# Side-chain replacements in a nanobody against a Pseudogymnoascus WXG100 protein

A tyrosine was the sole aromatic residue at the helical site studied here, on a WXG100 family type VII secretion target from an unclassified Pseudogymnoascus. All structures and outcomes were computed, and no affinity was measured.

Target: MHFTKTLAVLALSLLAIAAPTPSDTDMTKLASSVSVNTATLRDLQQRLYDAQGQITVILENVIGTSNAVVGQWSGAAAESFKNTLNQYQSDQTRAIEDLVVLAKAVGESADSYKNEESANREIWG

Starting nanobody: QVQLVESGGGLVQPGGSLRLSCAASGFPLSFLILSWVRQAPGEGFEWVSSILPSGSTEDGDSAKGRFTTSRDDAKNTLYLQMSNLQPEDTGVYYCATGLLIFPNRRLGSWGQGTQVTVSS

A model of the two together, with the target as the first chain:
């Protein structure tokens, strides 16, 4: 329960970097203005999937550009760069998978909100 | 830049099977999320399935129970095994990088596609 609310706040602030926002508001002010319901959770889920896709493009570009240079580069500095690049590739792959995990968790929470909303509506008609 | 080439499409009767391949070069596929996406004539793109670097798969509604996505890291190739094909499965099938549940933006690297036609 607490973990899900914390993730929603953090995910919203991370997505603000990649998309148009009204301003560079602080994380606390932005979080306090967000309602948690099916619609806001679905929007967050889509933003997390979009972020994953954008990072995938960045990873492809960084690795592709770096490999083109490394193919013409030799010596100790080149080997050190290759090693760090391989670590970067592994780290970004893990980040991409983590974004999918976050998006799936948000989607499951949205499904729970939708079911509760339907049950409440039946009580009142 | 990842280059992707799909193959294995063709004409098949309803209830039949096809295996699609997506050969990749320029980047190890095992580090990327890979997706199959299709486009029926006159329609937008529909997400079919994805495979994560871990090997876990995510299936869209059209794929559940009928299609299996796999990856051969030694051959740097993505596969889609399709069974019990129906006319509504007709379309061009693309492999692409990224999780493309909402494929209307065409992010990532995409192949040129392979045609699958299901008709009697």
């Amino acid at each position: 329960m607490h973990f899900t609310k914390t993730l929603a706040v953090l995910a919203l602030s991370l997505l603000a970097i990649a998309a148009p926002t009204p301003s560079d508001t602080d994380m606390t002010k932005l979080a306090s203005s967000v309602s948690v319901n099916t619609a806001t959770l679905r929007d967050l889920q889509q933003r997390l999937y979009d972020a994953q896709g954008q990072i995938t493009v960045i990873l492809e570009n960084v690795i592709g550009t770096s490999n083109a240079v490394v193919g013409q580069w030799s010596g100790a500095a080149a080997e050190s760069f290759k090693n760090t690049l391989n670590q970067y590739q592994s780290d970004q792959t893990r980040a991409i998978e983590d974004l999918v995990v976050l998006a799936k968790a948000v989607g499951e929470s949205a499904d729970s909100y939708k079911n509760e909303e339907s049950a409440n509506r039946e009580i009142w008609g | 830049q990842v280059q992707l080439v799909e193959s294995g499409g063709g004409l098949v009767q309803p209830g039949g099977s096809l295996r699609l391949s997506c050969a990749a070069s320029g980047f190890p596929l095992s580090f990327l999320i890979l997706s199959w996406v299709r486009q029926a004539p006159g329609e937008g793109f529909e997400w079919v399935s994805s495979i994560l670097p871990s090997g876990s798969t995510e299936d869209g509604d059209s794929a559940k129970g009928r299609f299996t996505t796999s990856r051969d890291d030694a051959k740097n190739t993505l596969y889609l095994q399709m069974s019990n094909l129906q006319p509504e499965d007709t379309g061009v099938y693309y492999c692409a990088t990224g999780l493309l549940i909402f494929p209307n933006r065409r992010l990532g690297s995409w192949g040129q596609g392979t045609q699958v036609t299901v008709s009697s």

Numbering is sequential along each chain and follows no antibody scheme. Each variant was built from, and compared with, the best design so far, called the reference. All replacements were in the binder.

## L52→A, L99→M and F102→I

Following these replacements, the complex showed essentially unchanged predicted binding, and the starting design remained the reference. In CDR3, M99 preserved leucine's packing against target Y49 and V100 and its backbone hydrogen bond to Q52. I102 only grazed target Q46, whereas phenylalanine had rested against Q46 and Y49. A52 in CDR2 was, like leucine, peripheral.

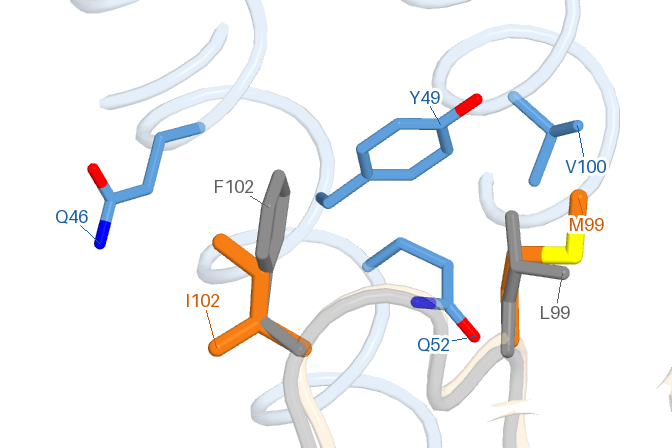
L99→M and F102→I with target Q46, Y49, Q52 and V100 (old side chains gray, new ones orange, target residues blue). Dashes in these pictures mark polar contacts in a single prediction; the text counts only contacts that most of the models share.

## T97→Y

The T97→Y variant showed greatly reduced predicted binding and could not be placed reliably on the target. T97 in CDR3 had packed against and hydrogen-bonded to target E60. Tyrosine also carries a hydroxyl, but its ring was probably too bulky here.

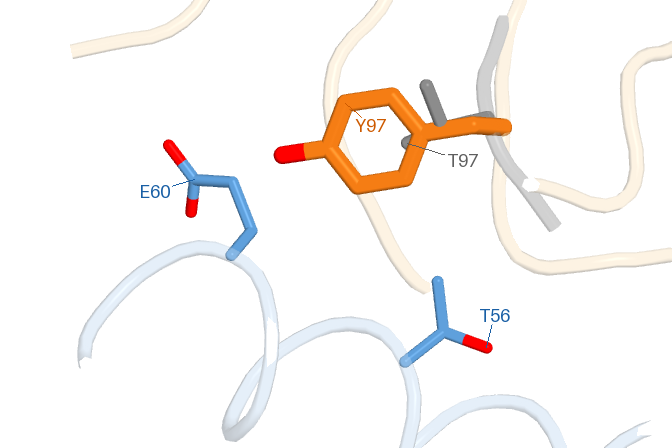
T97→Y with target T56 and E60.

## E58→Y and S109→G

This form performed far worse than the reference in the model, leaving its position uncertain. E58 in CDR2 had formed a salt bridge with target K104, and S109 in CDR3 a hydrogen bond to E60. Either the lost charge or the lost hydroxyl could have been responsible.

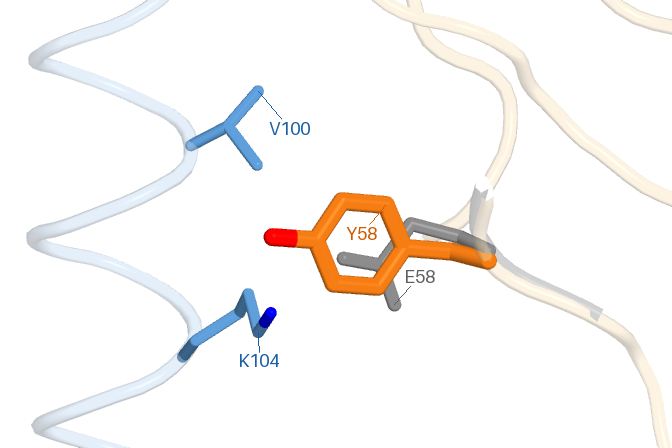
E58→Y, overlaid on the reference pose, with target V100 and K104.

## F102→Y

F102→Y was predicted to beat the reference on binding and was carried forward. Both rings lay against target Q46 and Y49, so the contacts did not explain the gain. The added hydroxyl may have suited this partly polar surface.

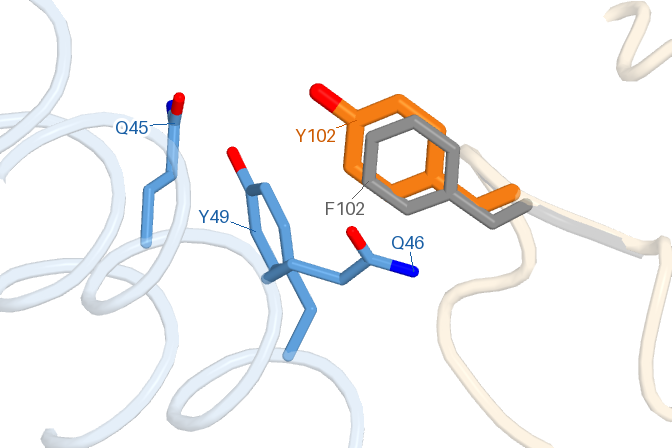
F102→Y with target Q45, Q46 and Y49.

## L52→Y and E58→Q

Predicted binding after these CDR2 replacements was far worse than that of the reference, with no dependable arrangement of the complex. L52 had only brushed target E97 and V100, while E58 had been paired with K104. Glutamine removed the charge, and tyrosine may have crowded the helix.

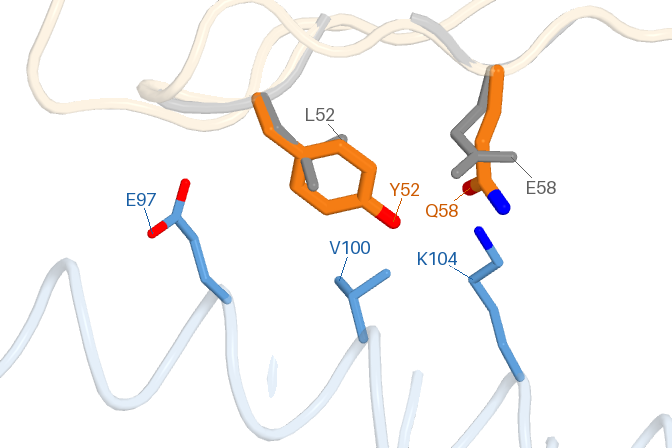
L52→Y and E58→Q, overlaid on the reference pose, with target E97, V100 and K104.

## F31→P, I33→V and S54→G

In this variant, the modelled interaction was weakened. In CDR1, P31 retained packing against target Q89 and the backbone hydrogen bond to T93, but the shorter V33 kept I96 while losing Q52. In CDR2, G54 lost the backbone hydrogen bond to target E97, and L52 took over from P53 in packing there.

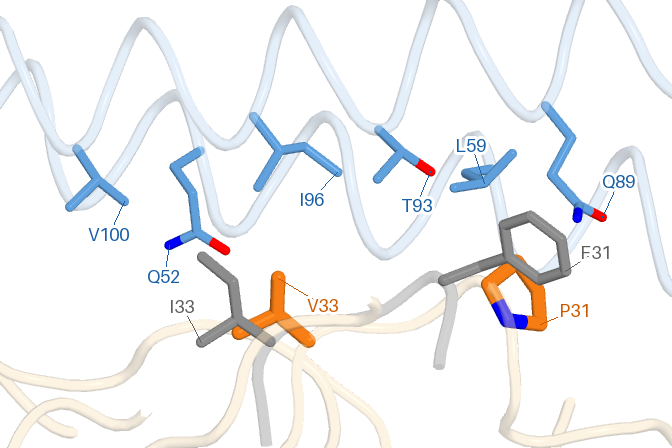
F31→P and I33→V with target Q52, L59, Q89, T93, I96 and V100.

## I33→V, G98→S and S109→R

Following these replacements, predicted binding was severely impaired and the binder's placement was unresolved. I33 had packed against target Q52 and I96, G98 in CDR3 had skimmed Q52 and T56, and S109 had hydrogen-bonded to E60. Added bulk at 98 or 109 may have outweighed any attraction between arginine and E60.

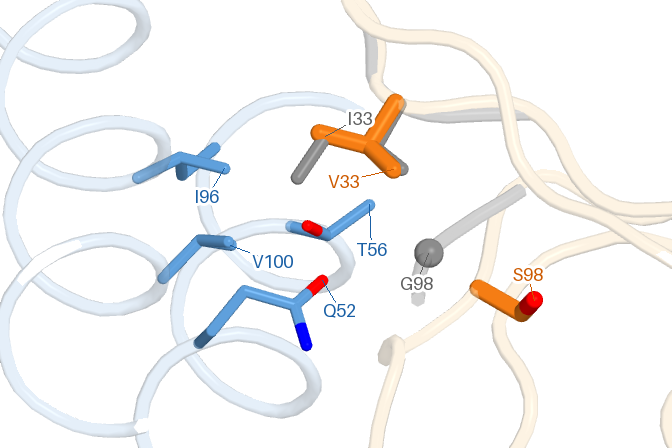
I33→V and G98→S, overlaid on the reference pose, with target Q52, T56, I96 and V100.

## F31→M

The F31→M variant showed reduced predicted binding. Methionine maintained both the packing against target Q89 and the backbone hydrogen bond to T93, leaving the decline unexplained by contacts.

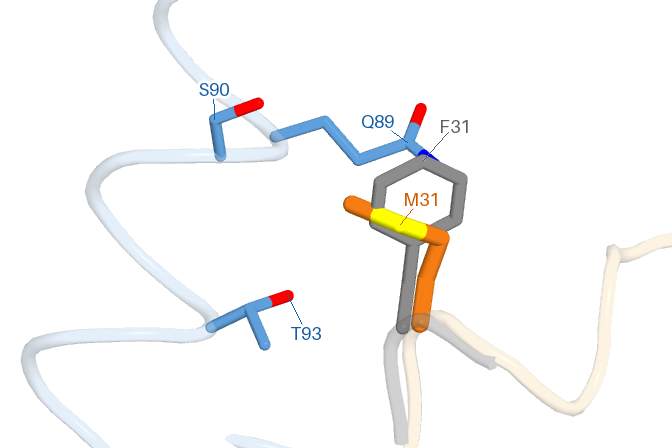
F31→M with target Q89, S90 and T93.

## F31→R and L100→T

This form performed better than the reference in the model and replaced it. R31 kept the contacts with target Q89 and T93 and added a hydrogen bond to N86, plausibly because its long, polar-tipped side chain suited these amides. Neither leucine nor threonine at CDR3 position 100 engaged the target steadily. Binder L32, I33 and L52 gained packing against target L59, V100 and E97, respectively. Neither replacement was tested alone.

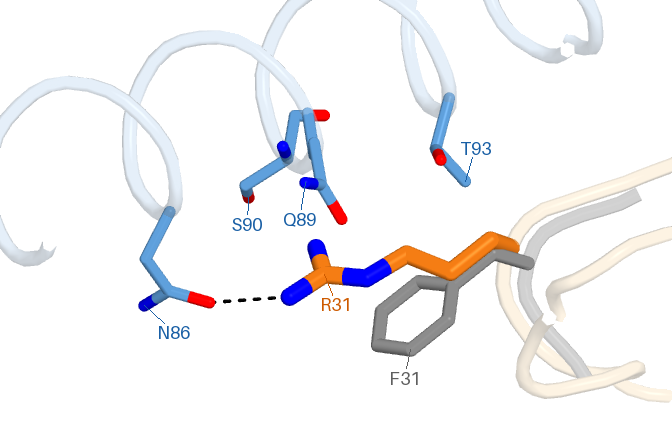
F31→R with target N86, Q89, S90 and T93.

## F27→Y and S54→I

Against the reference, this pair lost heavily on predicted binding and gave no credible pose. F27 in CDR1 had rested on target I63, a nonpolar partner perhaps unsuited to a hydroxyl. S54 had hydrogen-bonded to target E97 through both backbone and side chain, and isoleucine could not supply the latter bond.

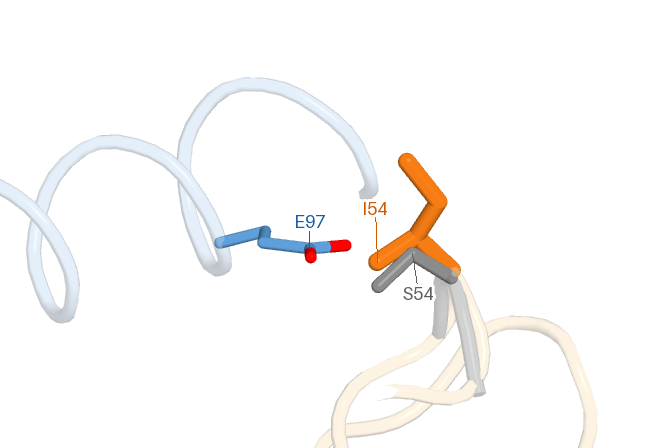
S54→I, overlaid on the reference pose, with target E97.

## F27→Y, S30→K and T97→R

Predicted binding after these replacements was far below that of the reference, and the binding geometry was uncertain. F27 had contacted target I63, while S30 in CDR1 had scarcely reached T93. Although arginine complements target E60 in charge, it may, like tyrosine, have been too large for the place T97 occupied.

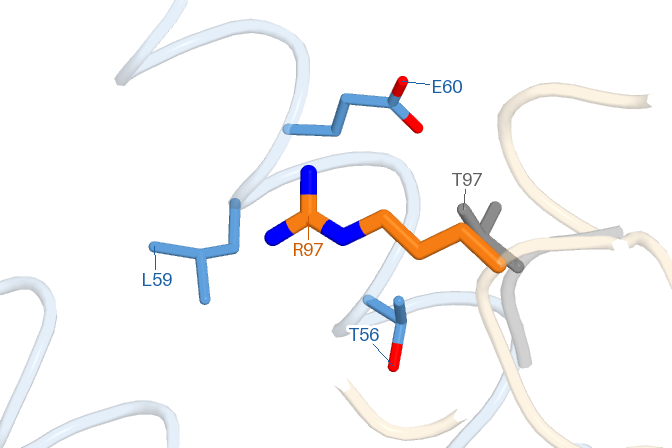
T97→R with target T56, L59 and E60.

## I33→S, T97→I and I101→F

In this variant, the modelled interaction was greatly weakened, and no trustworthy complex emerged. Serine offered little to replace the packing of I33 against target Q52, I96 and V100, and I97 lacked a hydroxyl for E60. Phenylalanine enlarged CDR3 position 101, which had lain against target Y49. Their separate effects were unknown.

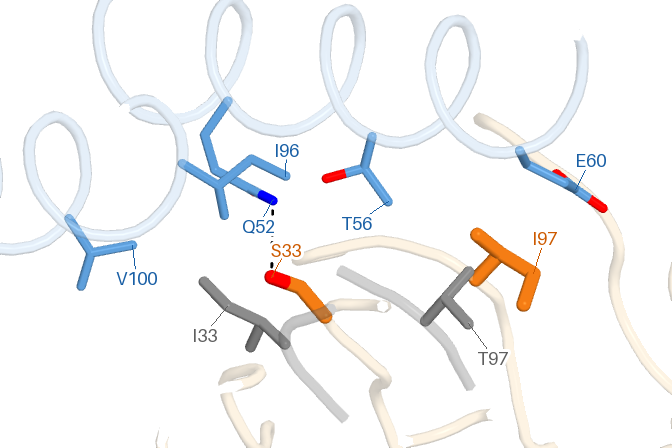
I33→S and T97→I with target Q52, T56, E60, I96 and V100.

## I33→Y

Following I33→Y, the complex showed severely impaired predicted binding and no well-defined orientation. Isoleucine had fitted against target Q52, I96 and V100. With these binder neighbors, the larger ring was apparently not accommodated.

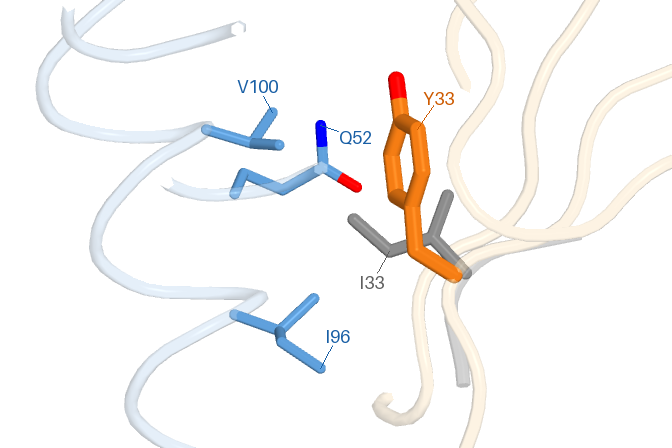
I33→Y, overlaid on the reference pose, with target Q52, I96 and V100.

## S30→N and L32→Q

This CDR1 variant showed greatly reduced predicted binding. N30, like serine, only grazed target T93. L32 had packed against target L59 and E60, whereas polar Q32 merely brushed T56 and E60, a possible cause of the decline. Binder R31 gained a hydrogen bond to target Q89, but R105 lost its salt bridge with target D50.

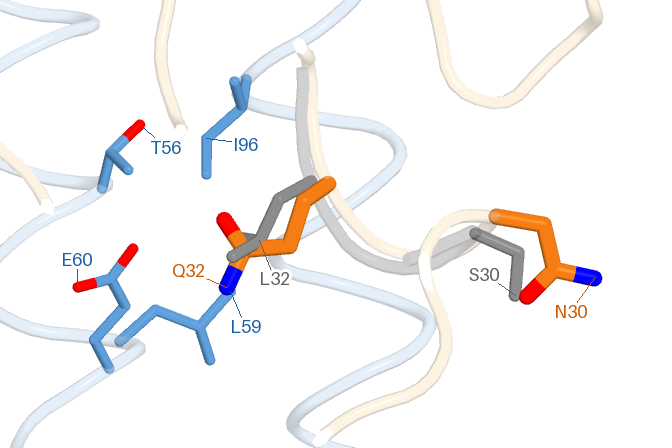
L32→Q and S30→N with target T56, L59, E60 and I96.

## S30→N, I33→Y and I101→V

This form performed better than the reference in the model and was adopted. Y33 retained target Q52 and V100 and exchanged I96 for Y49. V101 reached target Q46 as well as Y49, while N30 remained marginal at T93. Binder F27, R31 and T100 gained packing against target L59, T93 and D50, respectively, although L32 lost its packing and E58 its salt bridge. Because I33→Y alone had fared poorly, its effect evidently depended on context. The smaller V101 may have made room near target Y49, but this was not isolated.

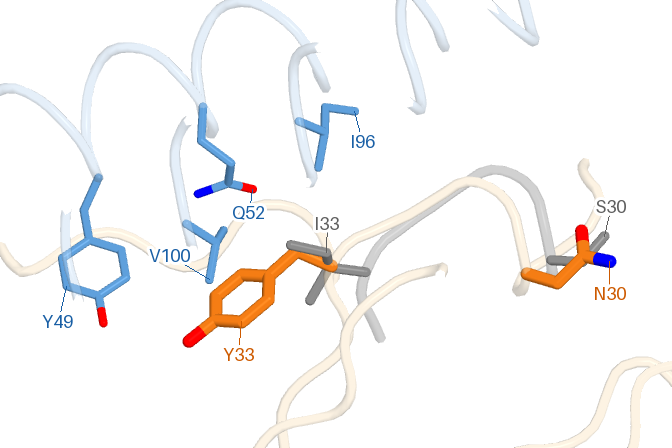
I33→Y and S30→N with target Y49, Q52, I96 and V100.

## Final design and preferences of the target

The last variant was the best overall, with a confidently modelled interface and far better predicted binding than the start. It carried S30→N, F31→R, I33→Y, L100→T, I101→V and F102→Y.

Final nanobody: QVQLVESGGGLVQPGGSLRLSCAASGFPLNRLYLSWVRQAPGEGFEWVSSILPSGSTEDGDSAKGRFTTSRDDAKNTLYLQMSNLQPEDTGVYYCATGLTVYPNRRLGSWGQGTQVTVSS

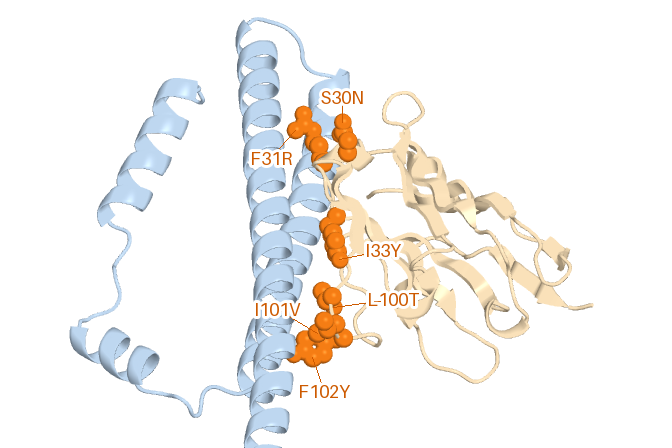
The final complex, with the target pale blue, the binder pale orange and side chains differing from the start as orange spheres.

The predictions favored small hydroxyl-bearing residues facing the target's glutamates: T97 and S109 at E60, and S54 at E97. They also favored F27 against target L59 and I63, and a long polar side chain, R31, along N86, Q89 and T93. Around target Y49, the preferred combination was binder Y33 with compact T100 and V101, alongside Y102, which ultimately hydrogen-bonded to target Q46.

The predictions argued against bulk at binder position 97, methionine at 31, and tyrosine at 33 without accompanying changes. Variants that made L32 polar or replaced F27, S54, E58 or S109 also fared poorly, but always contained other replacements. E58 ended up packing against target K104 without a salt bridge, so a need for its charge remained unproven.